# Mutating a minibinder against an SseB N-terminal domain protein

The target is an SseB protein N-terminal domain-containing protein from Pseudonocardiaceae, possibly a single domain of it: MTETPKFTVPPGFPPAVYVPCGQYPAGDGGSTTAVELRRTDEGKLALLTYSAMDRLVRCCGPHQPWVLVSTEELHHVYDAQPFDVIMLDTELPEELRHRPVPSTSA

The starting minibinder has 64 residues: NHRFDFSKYGMSDKEGRKHQRLFLKFLLYMLEKSGKDYVEILFANENTPFKIKKEWIKEVLKND

A model of the two together, with the target as the first chain:
């Protein structure tokens, strides 16, 4: 019991996941893509993952940038930005979601 | 050893076990680099994270 997950047959993790991300300045004047980790109430860094694009849109809103990451690529994500917790299909509160790009006057 | 249910992802049992093994290898990679004893995973509609212990992962991978 203490040596195994809470359930006898835990849910399967998807073979590829949609991961919230953004574009950030690189040191050479270009830009790079990085995942958007989120802090939990306990101060831990969480990787948000989603099993389907429509699920990501429902949970994070339609303005959330993302990348598709396979299980074989997860170590690259971790090496670039170490995290403590993995969350699958967790809904973001609306105040934490990306908003539409402001529409300037036409 | 217990099998995860991958049917909702359109995978055969063989494909599911392969992906489970890849995912567990990734979790072990995290734990070895961090030095932590377990990783937490929160699945949809759950209020309590699964704590997946390093030694459990090693045992599963060793026996698979």
């Amino acid at each position: 019991m203490t040596e195994t997950p809470k359930f006898t047959v835990p849910p399967g993790f998807p073979p590829a996941v949609y991961v919230p991300c953004g574009q950030y300045p690189a040191g050479d004047g270009g830009s790079t893509t990085a995942v958007e980790l989120r802090r939990t109430d306990e101060g831990k860094l969480a990787l948000l993952t989603y099993s389907a694009m429509d699920r990501l849109v429902r949970c994070c809103g339609p303005h959330q940038p993302w990348v598709l990451v396979s299980t074989e690529e997860l170590h690259h994500v971790y090496d670039a930005q170490p995290f403590d917790v993995i969350m699958l299909d967790t809904e973001l509160p609306e105040e934490l979601r990306h908003r539409p790009v402001p529409s300037t006057s036409a | 050893n217990h099998r995860f249910d991958f049917s909702k992802y359109g995978m055969s049992d063989k494909e599911g076990r392969k992906h489970q093994r890849l995912f567990l290898k990734f979790l072990l990679y995290m734990l070895e680099k961090s030095g932590k004893d377990y990783v937490e995973i929160l699945f949809a509609n759950e209020n309590t994270p699964f704590k997946i212990k390093k030694e459990w992962i090693k045992e599963v991978l060793k026996n698979d």

The site has three parts. A proline-rich target loop, V9 to P15, meets the binder's N-terminal loop and several aromatic side chains. A helical stretch of the target, T71 to D79, lies against the binder's first helix. Target strand residues I86 and L88 form backbone hydrogen bonds with the binder's first strand.

All structures, gains, losses and ties here are computed, not measured. Each design is made from the working design, the best so far, and residues belong to the binder unless marked as the target's.

## Around the proline-rich loop

The first design is F6Y+H19Q+V39I+P49L. Loop residue F6 touches target G12, helix residue H19 touches target P15, and on the strands V39 grazes target D84 while P49 has no steady partner. It ranks better and becomes the working design. Q19 keeps its contact and adds a hydrogen bond to target T71, while I41 and F43 now reach target F13. Either could help, but no mutation is isolated.

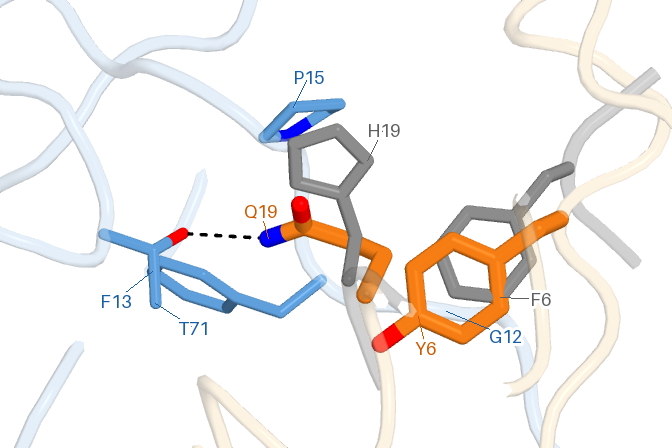
H19Q and F6Y, with old side chains gray, new ones orange, and target G12, F13, P15 and T71 blue. Each close-up shows one of several predicted models, with close polar atoms joined by dashes; only those that persist from model to model count as bonds in the text.

K8L+L22K changes a loop lysine that brushes target P11 and G12 and a helix leucine resting on target E72. The ranking holds level, so neither is kept. L8 has no steady contact, and K22 forms a salt bridge with target E72, which may only just repay the cost of shedding water.

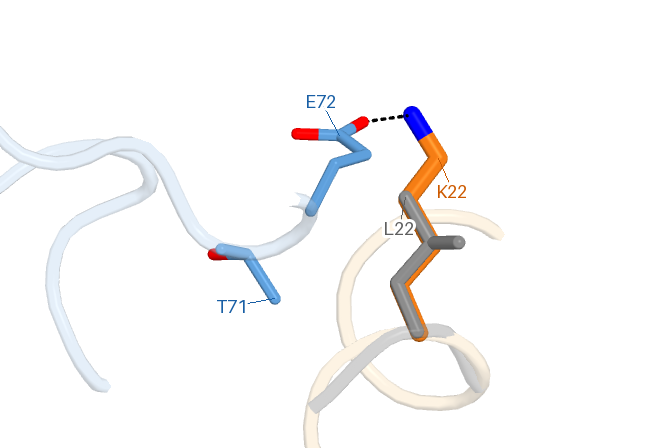
L22K beside target T71 and E72.

In R3Y+Y9D+Q19S+A44W, R3 is peripheral, Y9 covers target G12 through P15, Q19 bonds to target T71, and A44 pairs with the backbone of target L88. The predicted loss is large. The binder shifts and D9 loses the tyrosine's contacts, although S19 finds the backbone of target F13 and P14. Stripping a ring from this nonpolar loop is a plausible cause.

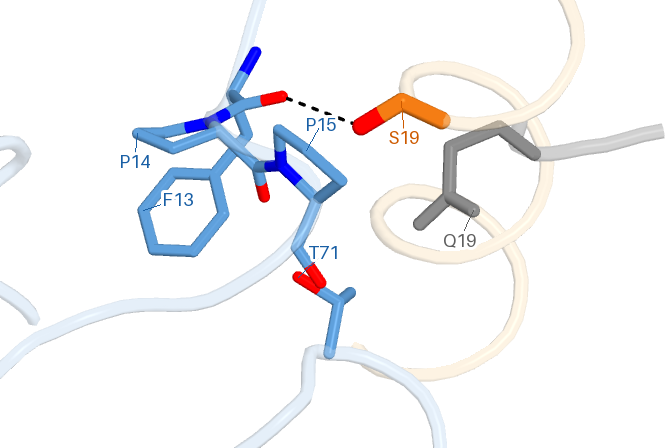
Q19S with target F13, P14, P15 and T71.

Q19Y+F50Y replaces the glutamine bonded to target T71 and a second-strand ring lying on target P10 and P11. Predicted binding is about the same, and the working design stands. Y50 keeps both prolines, and Y19 touches target P15 without the hydrogen bond, suggesting that bond is dispensable.

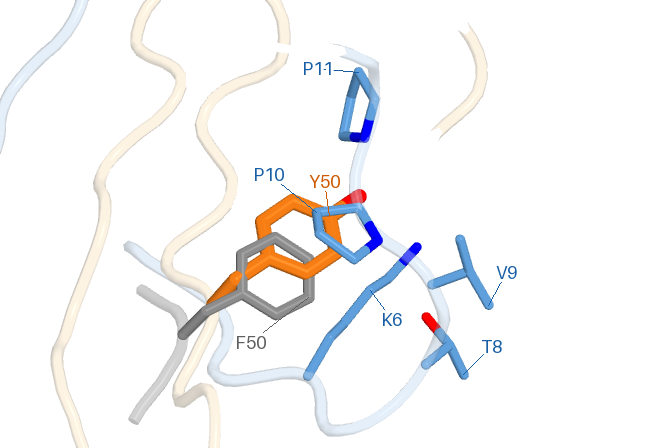
F50Y near target T8, V9, P10 and P11.

## The first strand and helix face

Y29K+I41T+F43G+A44Y spans both elements. Y29 contacts target H75 and D79, I41 target F13 and I86, F43 target P11, F13 and L88, and A44 target L88 and T90. The modelled interface deteriorates sharply. The binder cannot be placed reliably, so new contacts are unknown, though losing so much nonpolar surface at once probably matters.

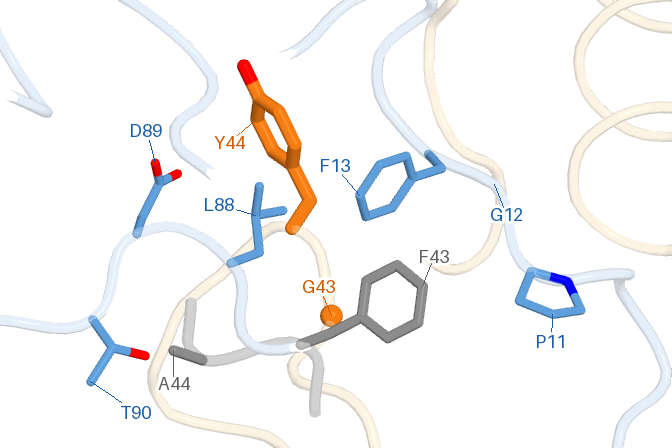
F43G and A44Y with target P11, F13, L88 and T90.

Next comes F4V+F23Y+S34D+F50Q. F4 and F50 share target P10 and P11, F23 sits among target F13, T71 and L74, and S34 skims target Y78. This design is predicted to bind far worse. Its placement is also uncertain; removing two rings from the prolines or adding a hydroxyl to a largely nonpolar patch could be responsible.

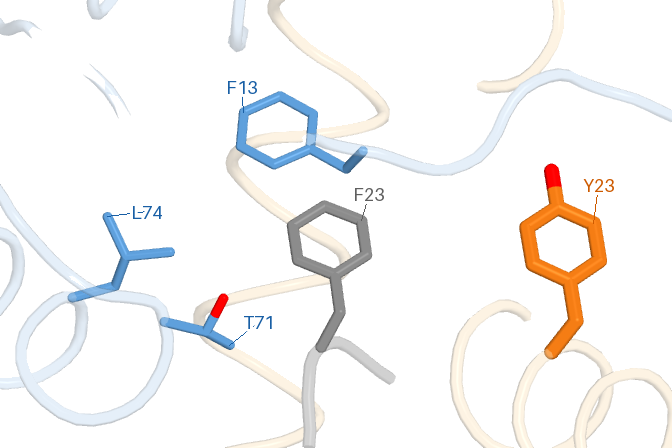
F23Y laid onto the earlier design's pose, with target F13, T71 and L74.

F23L+S34R revisits the helix ring at target F13, T71 and L74 and the serine near target Y78. The result is a tie, and neither is carried forward. L23 retains only target F13, while R34 lies along target Y78 and P82, perhaps offsetting the lost packing.

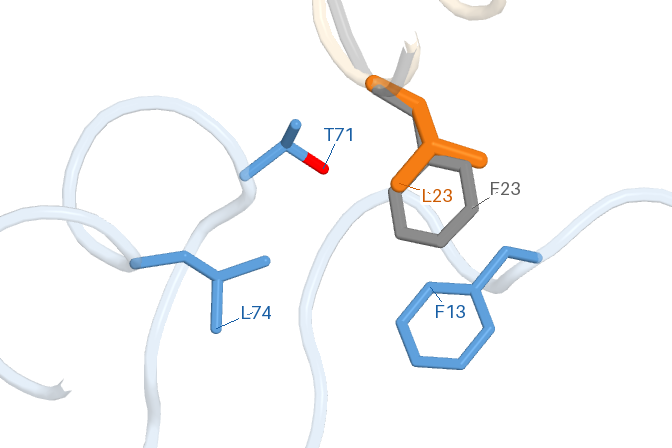
F23L facing target F13, T71 and L74.

In D5F+K8R+K36R+F43T, D5 starts with backbone bonds to target P10 and G12, K8 is marginal, K36 pairs with target D84, and F43 links the target's loop and strand. It ranks about the same and is set aside. In a shifted pose, T43 touches only target L88 and R36 nears the like-charged target K44. F5 spreads over target G12, F13 and P14, which may compensate.

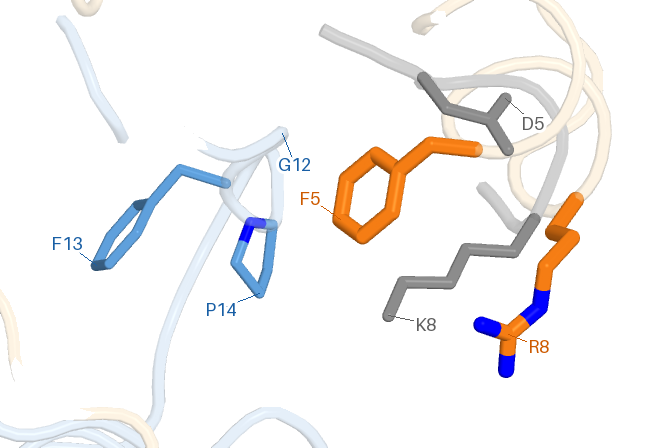
D5F and K8R, the old binder laid onto the new pose, with target G12, F13 and P14.

Y6F+F26V reverts the residue at target G12 and shrinks a helix ring touching target L74, H75 and Y78. There is no clear predicted change, so the working design stays. F6 keeps its contact, and V26 meets target T71, L74 and H75. Neighbouring side chains gain contacts, apparently making up for the smaller residue.

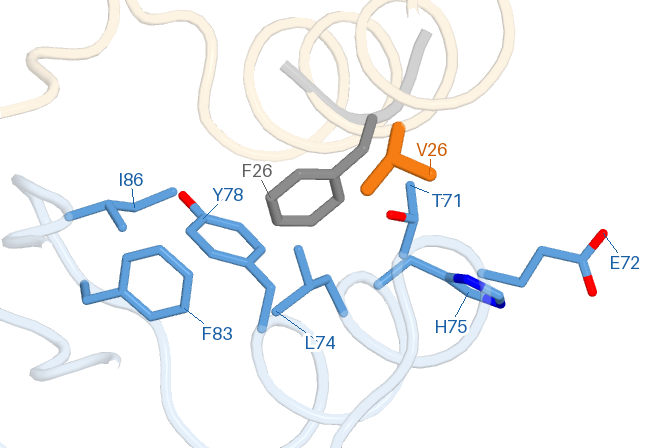
F26V among target T71, L74, H75 and Y78.

R3I+N45R alters two loop residues, one grazing target V9 and P10, the other hydrogen-bonded to target D89. The ranking hardly moves, and both are dropped. I3 stays peripheral. R45 lies against target D89 and R55, where attraction and repulsion may cancel.

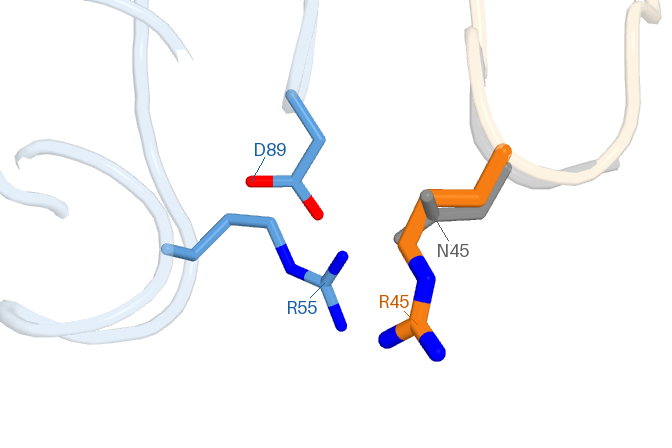
N45R beside target R55 and D89.

## The patch at target Y78 and F83, and the loop contacts

M30F+I39N changes the helix methionine nestled against target Y78 and F83 and a strand isoleucine lightly touching target D84 and V85. It ranks far worse. F30 contacts target Y78 and D84, N39 remains marginal, and K33 loses its salt bridge to target D79. The rigid ring may fit poorly, or asparagine may weaken the strand.

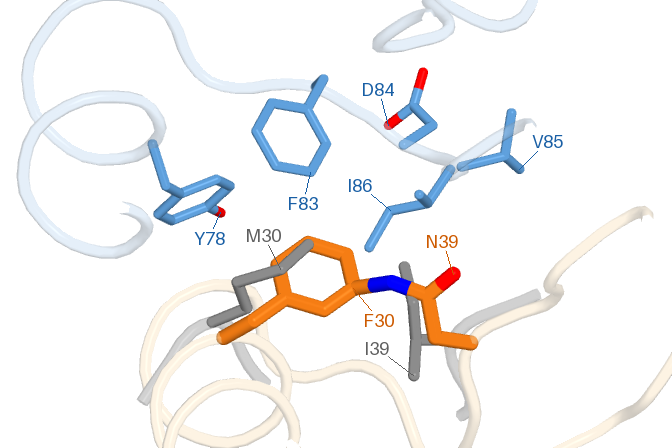
M30F and I39N with target Y78 and F83 through I86.

Y9L+M30A+I41K+F43V alters the cover on target G12 through P15, the contact with target Y78 and F83, and both strand residues touching target F13. The combination is predicted to impair binding severely. The binder moves, and none of the new side chains holds a steady contact. Smaller side chains and a charge in a nonpolar spot probably share the blame.

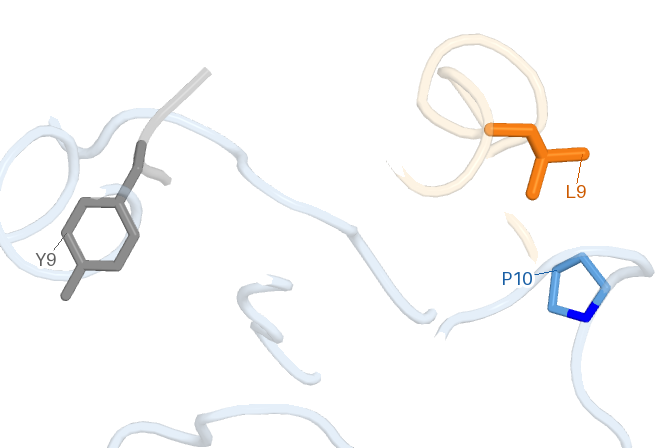
Y9L, the old binder laid onto the new pose, with target P10.

With M30N+F43I, the contacts in question are target Y78 and F83 for M30, and target P11, F13 and L88 for F43. The modelled interface deteriorates. N30 keeps only target Y78, I43 keeps only target L88, and D5 loses its backbone bonds. F43T shed the same contacts in a design that tied, so polar N30 is a suspect, though that design also had F5.

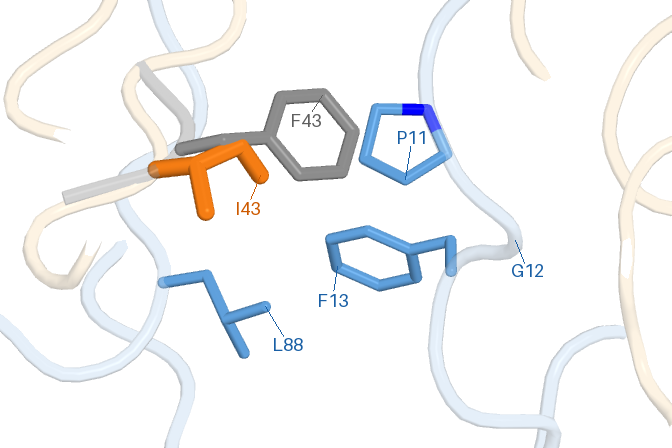
F43I near target P11, G12, F13 and L88.

F4M+M30I replaces the loop ring on target P10, P11 and G12 and the methionine at target Y78 and F83. This is a predicted gain, and it becomes the working design. M4 extends to target V9, I30 holds both aromatics, and F43 and I52 reach target P10, although a few contacts elsewhere are lost. Flexible methionine may follow the loop better while isoleucine preserves the nonpolar fit; their contributions cannot be separated.

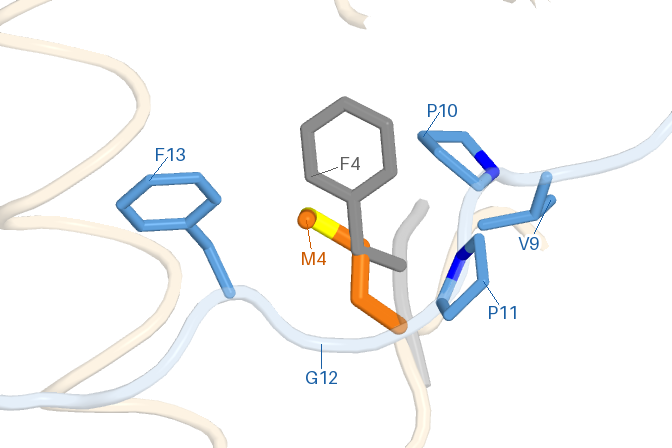
F4M along target V9 through F13.

## Along the paired strands

R3Y+E40D changes a residue just brushing target V9 and a strand glutamate that forms a salt bridge with target K44. Predicted binding is essentially unchanged, and neither is adopted. Y3 stays marginal. The shorter D40 loses the bridge but keeps its backbone bond to target I86, which may be the more important interaction.

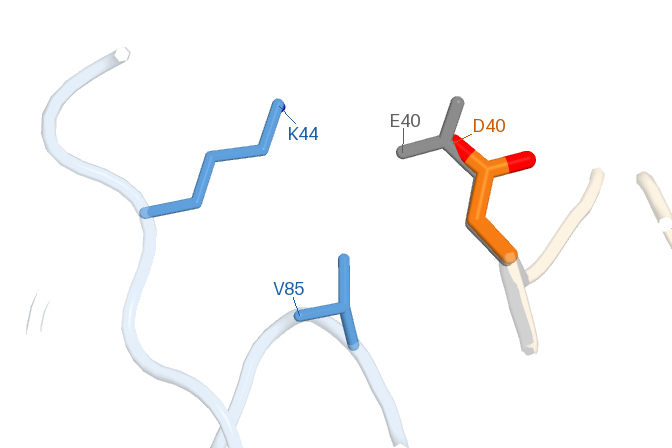
E40D with target K44 and V85.

In Y6R+L42F+N45E+T48V, Y6 touches target G12, L42 rests on target M87, N45 bonds to target R55 and D89, and T48 has no steady partner. It ranks level with the working design, which stays. R6 loses contact, F42 preserves the strand pairing, and V48 reaches target P11. E45 pairs with target R55 but sits near the acidic target D89, so gains and costs plausibly balance.

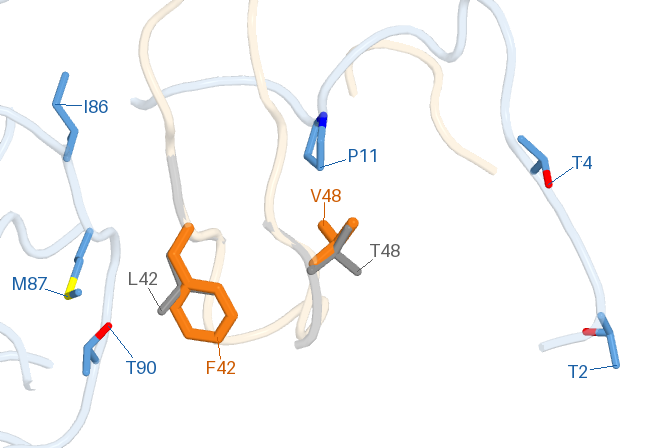
L42F and T48V with target P11, I86, M87 and T90.

## The whole interface

The best design overall carries F4M+F6Y+H19Q+M30I+V39I+P49L, ranks better than the start and has a confidently predicted interface: NHRMDYSKYGMSDKEGRKQQRLFLKFLLYILEKSGKDYIEILFANENTLFKIKKEWIKEVLKND

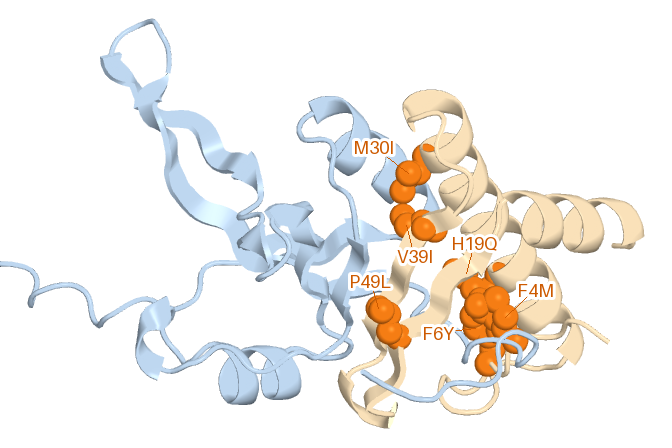
The final complex, with the target pale blue, the binder pale orange and side chains that differ from the start as orange spheres.

The predictions favor broad nonpolar cover for the target's proline-rich loop: tyrosine at binder position 9, methionine or phenylalanine at 4, and aromatic rings at 43 and 50. Along the target helix they favor hydrophobic residues at 23 and 26, where smaller ones can be tolerated, and isoleucine or methionine at 30 to reach both target Y78 and F83. Along the strand they favor intact backbone pairing with target I86 and L88, with nonpolar residues at 39 and 41.

Adding or removing salt bridges at binder positions 22, 40 and 45 brings little predicted change. The mutations to avoid, though each was seen only in combination, are replacing Y9, making 39 or 41 polar, putting phenylalanine, alanine or asparagine at 30, and removing several nonpolar contacts at once.